Side-chain substitutions in a minibinder against an HhH-GPD domain-containing protein

Target sequence: MAIEVTHIDYGDLKGGLVRMMERFKEEGTLTGEPEDDDRLREDPNAALLGLLYDQRVRAEFAFTGPLRLKDRLGHLDMKKIAAMDFDEFQELFAQKPAVHRFTNKMAENTQKVAAMLVEEYDGNAANIWNDGVDIDTIEKRIRKFPGFGKGKASKIKYVLHYFGHRDFSDE

Starting binder sequence: QSLMDVIDEAFDDDFGELEYDEKAVRKAIKRRLRKNGIDPDIKGSELTDEELDHVFDLVEEVIDEFEAELEKAQQ

Predicted complex (target, then binder):
């Protein structure tokens, strides 16, 4: 069954996330696969990593990347990912289809993001956005993570809203 | 969805940070694709994932060339 989400205005936002939100309005799925949508709704760490990967690949490939990673590892535990030997992690990351086409840099950034989540957010990305703070504060927090520039931070609102992690329908 | 739209979406952060004529960048990308035997007017769905990765590598080369020219112009 389709998830009910109050649609919000995304102004002049660019990127494949816009096309995913339009697909959701028209077809009821963001990624094109409802089961993958559900997995991203259920896992805040996967949603965050999907946004990290939304760079120089198709958006659907980016947002399903953390699901490929989870399937290969058997978990998406930030503490375990941060502690894993880089060469072992990178080899798993690069299995075809790769988690991301930047198989070295994005594997490195995945471990760095995981380490920061463990250190500052108890290993859970939901803690970035579930303490009652507004979207401007969430964007500032996201900007501190390795691999998250201004472009990606401006997209976090829509990722959280449409994957059901926060409701921004009031503004 | 056309291949050029796929490129625009995948590289939206890159183009937003360039602060210069996106039309010139898109024109150079089209020229680079044609030079490599890729019709820029096809749909993205006509390419395999491996072919799309090759397209994205070519786009990166064009962007790197524009950034290098900007650096020289600022010196």
């Amino acid at each position: 069954m389709a998830i009910e989400v109050t649609h919000i205005d995304y102004g002049d936002l660019k990127g494949g996330l816009v096309r995913m939100m339009e697909r959701f309005k028209e077809e009821g799925t963001l990624t094109g696969e409802p089961e993958d949508d559900d997995r991203l709704r259920e896992d805040p760490n996967a949603a965050l990593l999907g946004l990290l990967y939304d760079q120089r690949v198709r958006a659907e490939f980016a947002f399903t990347g953390p699901l490929r990673l989870k399937d290969r590892l058997g978990h998406l535990d930030m503490k375990k990912i941060a502690a894993m030997d880089f060469d072992e992690f990178q080899e798993l990351f690069a299995q075809k289809p790769a988690v991301h086409r930047f198989t070295n840099k994005m594997a490195e950034n995945t471990q760095k993001v995981a380490a920061m989540l463990v250190e500052e957010y108890d290993g859970n990305a939901a803690n970035i956005w579930n303490d009652g703070v507004d979207i401007d504060t969430i964007e500032k927090r996201i900007r501190k993570f390795p691999g998250f520039g201004k472009g990606k931070a401006s997209k976090i609102k829509y990722v959280l809203h449409y994957f059901g992690h926060r409701d921004f329908s009031d503004e | 969805q056309s291949l050029m739209d796929v490129i625009d979406e995948a590289f939206d952060d890159d183009f937003g940070e360039l602060e210069y004529d996106e039309k010139a960048v898109r024109k150079a990308i089209k020229r680079r694709l044609r030079k490599n035997g890729i019709d820029p007017d096809i749909k993205g769905s006509e390419l395999t994932d491996e072919e799309l990765d090759h397209v994205f590598d070519l786009v990166e080369e064009v962007i790197d060339e524009f950034e290098a020219e900007l650096e020289k112009a600022q010196q």

The target is an HhH-GPD domain-containing protein from the Bacteroidota/Chlorobiota group, or possibly a single domain of it, and the binder is a minibinder of 75 residues. All structures and binding outcomes described here come from computation, and none has been measured.

The site is rich in positive charge. One part comprises target K14, G15, G16 and R19, together with G151, K152 and K155. The other comprises the target loop from D54 to R58 and the loop residues R101 and F102. In the starting design, binder helix 1 presents E9, D12 and D13 to the first part, while its A10, F11 and D14 meet target R56. Binder helix 3 sets D53, F56, D57 and E60 around target R101. Each trial is compared with the parent sequence, meaning the best design up to that point.

Trial 1. F56V, in binder helix 3, causes a large predicted loss. The parent's phenylalanine rests against target R56, V57 and R101, whereas the valine variant cannot be placed reliably on the target. A short, branched side chain probably fails to cover the surface that the aromatic ring covers. The parent sequence stands.

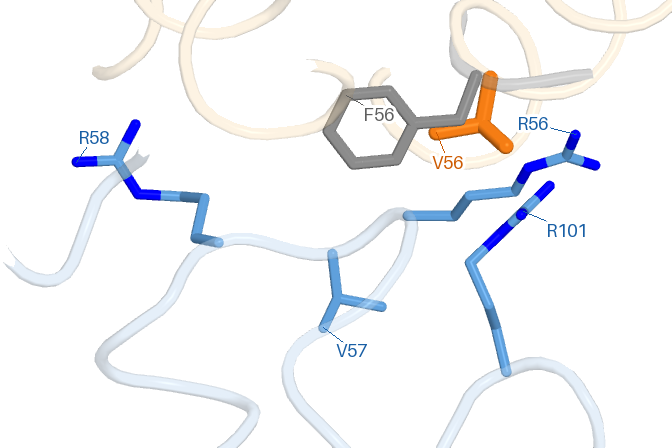
Binder F56V laid onto the parent's pose, with the old side chain in gray, the new one in orange, and target R56, V57, R58 and R101 in blue. These views use one predicted model apiece and draw its polar contacts as dashes; the discussion ignores those that don't recur across predictions.

Trial 2. D12Q, in binder helix 1, leaves predicted affinity about level. The aspartate lies against target K14 and G15 and forms a salt bridge with K155, while the neutral glutamine retains only the K14 contact. The salt bridge therefore seems to bring little net benefit. The substitution is not kept.

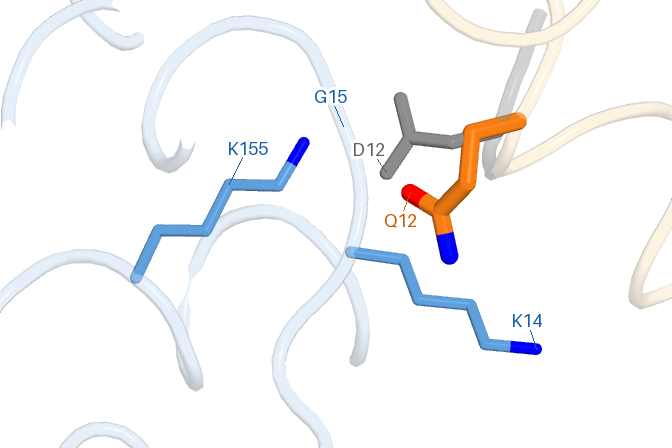
Binder D12Q with target K14, G15 and K155.

Trial 3. With E9R in binder helix 1, predicted affinity falls steeply. The glutamate lies over target G15 and G16 and pairs with R19, but the arginine variant has no dependable binding pose. Reversing the charge likely turns attraction to target R19 into repulsion. The binder keeps E9.

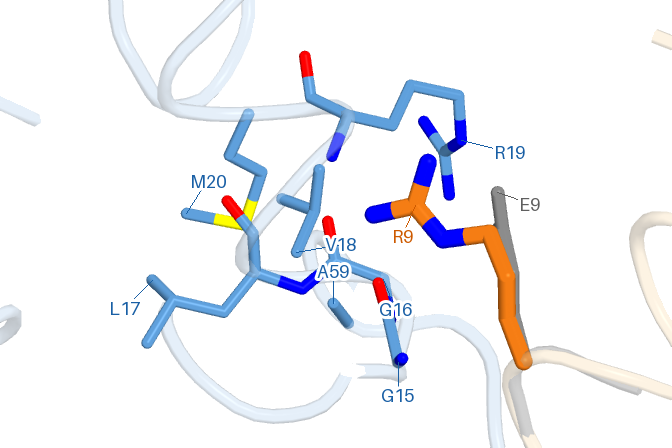
Binder E9R laid onto the parent's pose, with target G15, G16, L17, V18, R19, M20 and A59.

Trial 4. E60Y, in binder helix 3, ranks far worse. The glutamate forms salt bridges with target R56 and R101 and touches F102. With tyrosine, the position of the binder becomes uncertain. A bulky neutral ring is plausibly a poor fit between the arginines, and the parent sequence is unchanged.

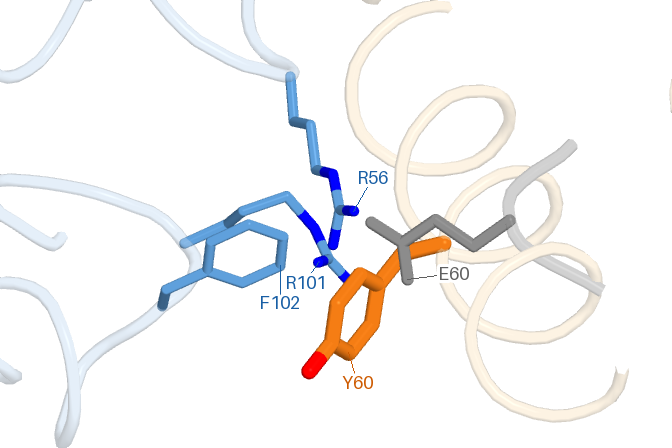
Binder E60Y with target R56, R101 and F102.

Trial 5. The D12W variant is a much poorer predicted binder. No convincing complex emerges to show what replaces the aspartate's contacts with target K14, G15 and K155. Since neutral glutamine is tolerated here, the bulk of tryptophan is a likelier cause than the missing charge. The variant is set aside.

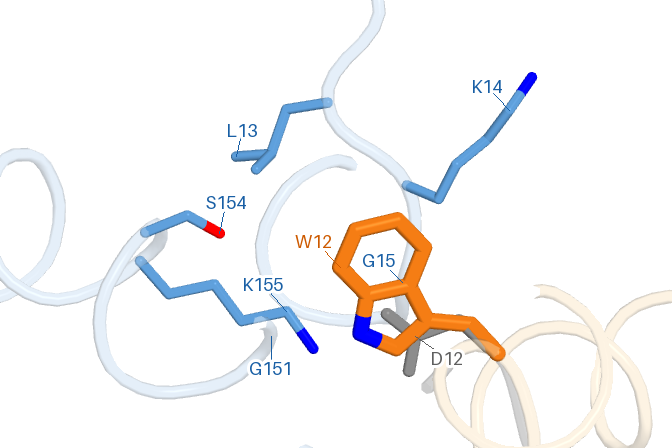
Binder D12W laid onto the parent's pose, with target L13, K14, G15, G151, S154 and K155.

Trial 6. D12A gives a predicted gain. Alanine still touches target K14 but gives up the G15 contact and the K155 salt bridge, so the contacts alone do not explain the result. Its small size may suit the close approach to the target, and it generally favors a helix more than aspartate does. D12A enters the parent sequence.

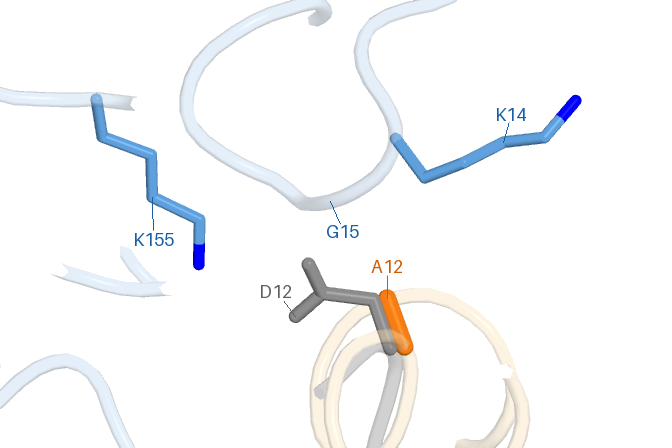
Binder D12A with target K14, G15 and K155.

Trial 7. The predicted effect of E60S is roughly neutral. Serine stays against target R56 but loses the F102 contact and the salt bridges to R56 and R101. Packing also lapses between binder Q1 and target R19, binder D53 and target R101, and binder F56 and target R56. Binder D64, however, now pairs with target R56, which may offset these losses. The parent sequence retains E60.

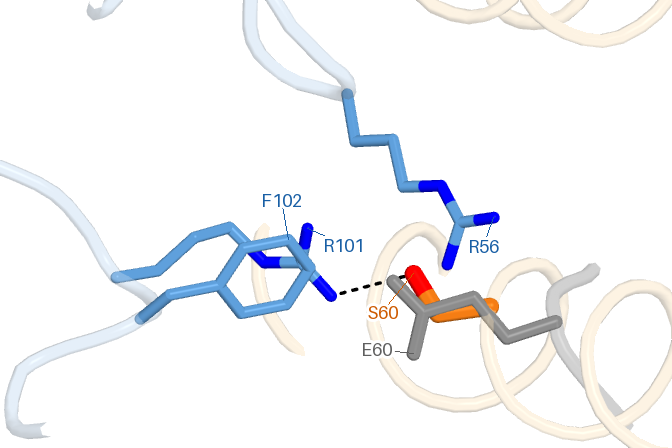
Binder E60S with target R56, R101 and F102.

Trial 8. E19K, in a binder loop, ranks about the same as the parent sequence. Neither glutamate nor lysine makes lasting contact with the target, which probably explains why this charge reversal matters so little. It is not carried forward.

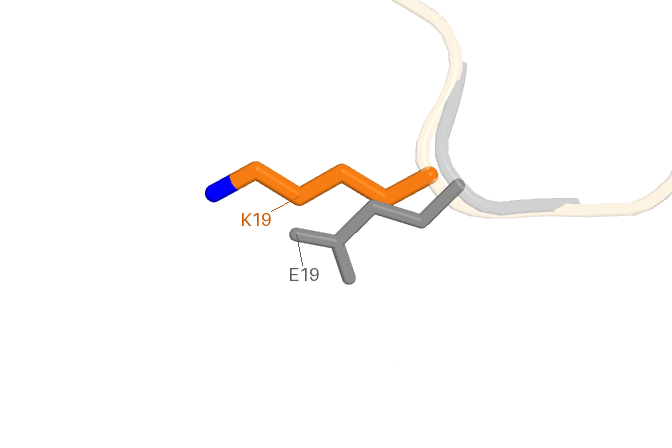
Binder E19K, with no target residue near enough to be drawn.

Trial 9. E60Y, now made in the parent sequence carrying D12A, again produces a large predicted loss. This time a pose is available: tyrosine lies against target R56 and F102, without the salt bridges to R56 and R101. Binder D14 gains a hydrogen bond to target Q55 and packing against Q55 and R56, while binder D53 loses its packing against target R101. Serine also lacks the charge and is tolerated, so the ring's bulk is probably part of the penalty. The substitution is dropped.

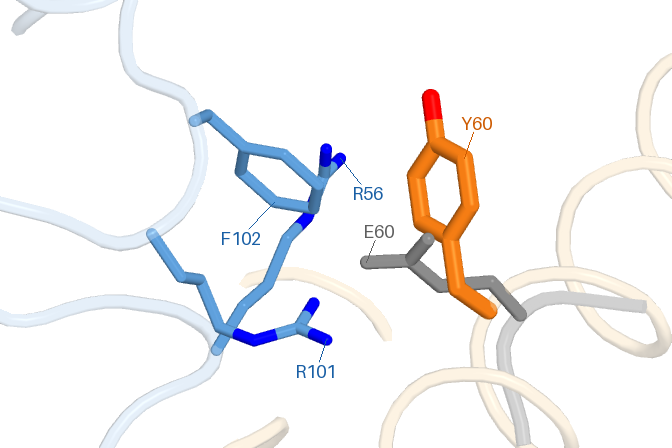
Binder E60Y with target R56, R101 and F102.

Trial 10. With E60D, predicted affinity rises. Aspartate preserves the salt bridges to target R56 and R101, though in this model it lacks glutamate's packing against R56 and F102. Binder D14 comes to rest against target R56 as binder F56 loses that contact. The shorter acid may hold the same arginines with less flexibility to give up on binding. The parent sequence becomes D12A/E60D.

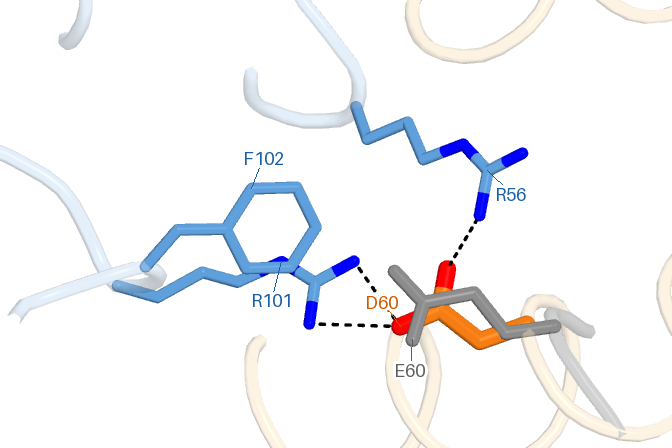
Binder E60D with target R56, R101 and F102.

Trial 11. The predicted effect of F11L, in binder helix 1, is strongly negative. Leucine contacts target R56 as phenylalanine does, and binder F56 and I63 also gain contact with that arginine, so no missing contact accounts for the loss. One possibility is that the flat aromatic face offers the arginine a cation–π interaction, which leucine cannot supply. The binder keeps F11.

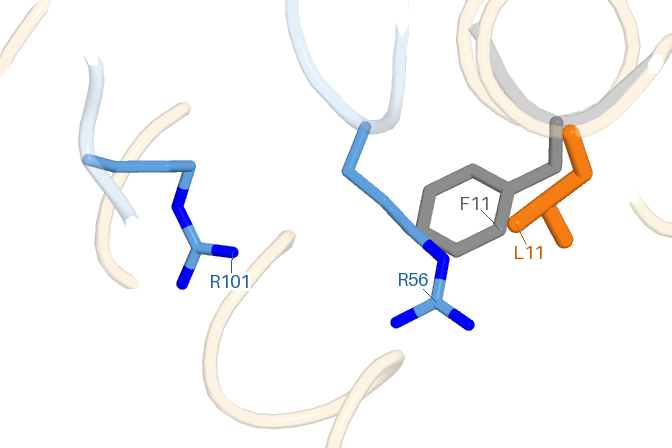
Binder F11L with target R56 and R101.

Trial 12. E67L, in binder helix 3, makes a better predicted binder. The glutamate has no persistent contact with the target, and leucine only grazes target R56. Binder D64 gains a salt bridge to that arginine, while binder D14 stops packing against it and binder D49 loses a salt bridge to target R58. The benefit may be indirect, with leucine stabilizing the helix or easing charge repulsion around binder D64, a turn away. The parent sequence is now D12A/E60D/E67L.

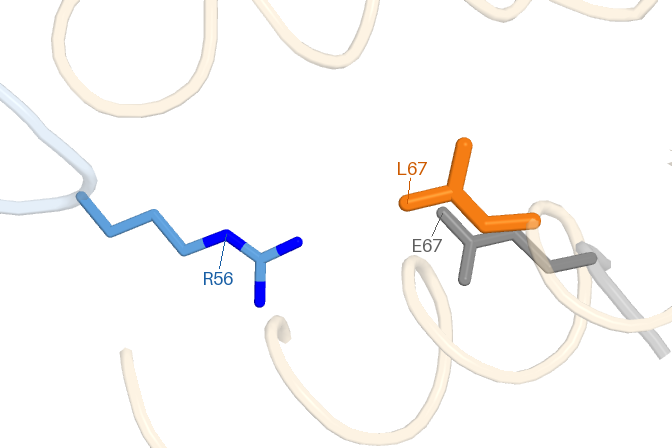
Binder E67L with target R56.

Trial 13. D64E, in binder helix 3, ranks worse. Either acid forms a salt bridge with target R56, and binder D14 regains its packing against that residue, so the contacts offer no clear cause. The longer side chain may pay more in lost flexibility for the same pairing. D64 stays in the parent sequence.

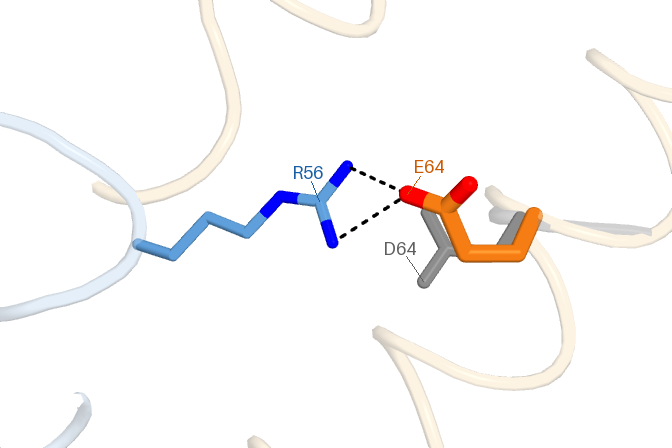
Binder D64E with target R56.

Trial 14. Predicted affinity falls sharply with A12K. Alanine sits against target K14, whereas the lysine variant finds no well-defined place on the target. A long, positive side chain probably meets both crowding and repulsion near target K14 and K155. Alanine is retained.

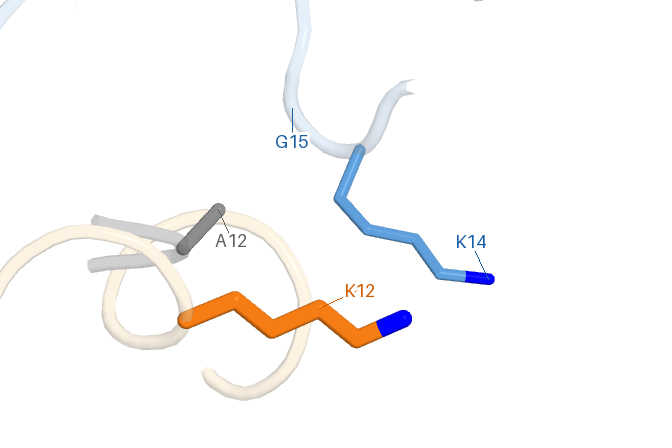
Binder A12K laid onto the parent's pose, with target K14 and G15.

Trial 15. F56Y brings a large predicted loss. The parent's phenylalanine lies against target V57 and R101 and has a backbone hydrogen bond with R101, but the variant yields no trustworthy pose. Tyrosine adds only a hydroxyl, which may clash or be buried without a partner. Together with F56V, this suggests a closely fitted position for a nonpolar ring, and the binder keeps F56.

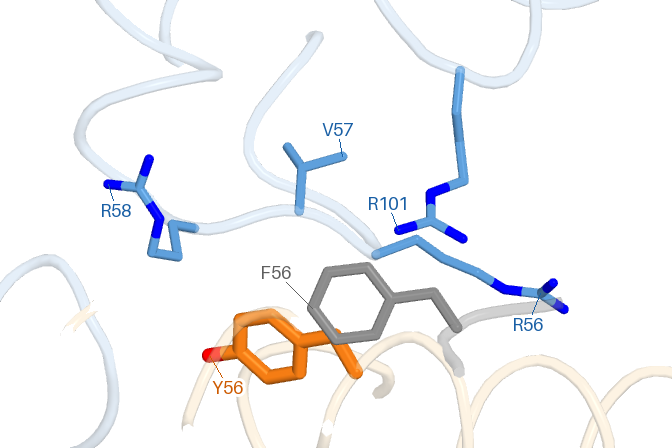
Binder F56Y with target R56, V57, R58 and R101.

Trial 16. D13Y, in binder helix 1, ranks far worse. The aspartate nestles against target G151 and pairs with K155, while the tyrosine variant has no reliably predicted arrangement. Lost charge and added bulk could both contribute, and this trial does not separate them. The parent sequence stands.

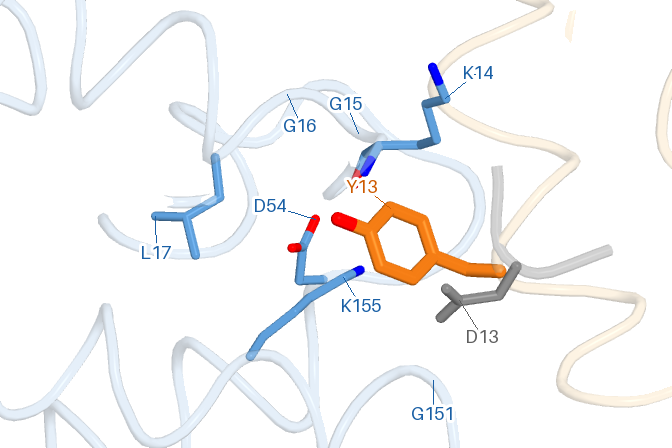
Binder D13Y laid onto the parent's pose, with target K14, G15, G16, L17, D54, G151 and K155.

Trial 17. The predicted effect of D13E is negative. Glutamate keeps the contact with target G151, reaches Q55 and hydrogen-bonds to the backbone of K152, but the K155 salt bridge is gone. Binder D14 also gains a hydrogen bond to target Q55. Since the charge is unchanged, aspartate's advantage probably lies in where its shorter side chain places that charge. The binder keeps D13.

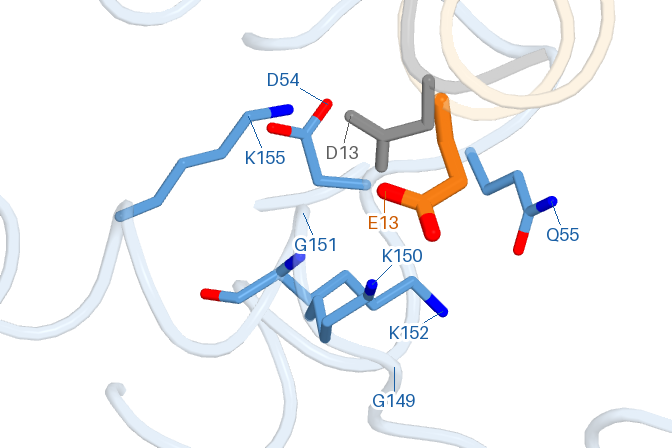
Binder D13E with target D54, Q55, G149, K150, G151, K152 and K155.

The best design of the series is D12A/E60D/E67L, which ranks far better than the starting design and has a confidently predicted interface.

Final binder sequence: QSLMDVIDEAFADDFGELEYDEKAVRKAIKRRLRKNGIDPDIKGSELTDEELDHVFDLVDEVIDEFLAELEKAQQ

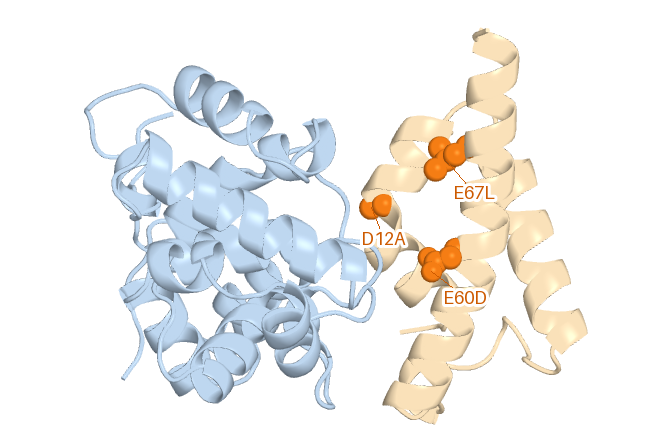
The whole final complex, with the target in pale blue, the binder in pale orange and the side chains of D12A/E60D/E67L as orange spheres.

The predictions favor a binder that meets this positive surface with well-placed acids and closely fitted aromatic rings. Target R56 is the center of the modelled interface: it pairs with binder D14, D60 and D64, lies against binder F11, and shares a backbone hydrogen bond with binder A10. Target R101 pairs with binder D57 and D60 and, along with target V57, supports binder F56. Around this core, binder E9 pairs with target R19, binder D13 pairs with target K155, and binder L52 touches target R58. The roles of binder A10, D14, L52 and D57 rest on modelled contacts alone, as no trial varies them.

Among the binder side chains compared, the predictions prefer phenylalanine at 11 and 56, glutamate at 9, and aspartate over the longer glutamate at 13, 60 and 64. They favor a small alanine at 12, even at the cost of a salt bridge, and leucine over glutamate at the peripheral position 67. They disfavor positive charge at 9 or 12, bulky rings at 12, 13 or 60, smaller aliphatic replacements for either phenylalanine, and a hydroxyl on the ring at 56.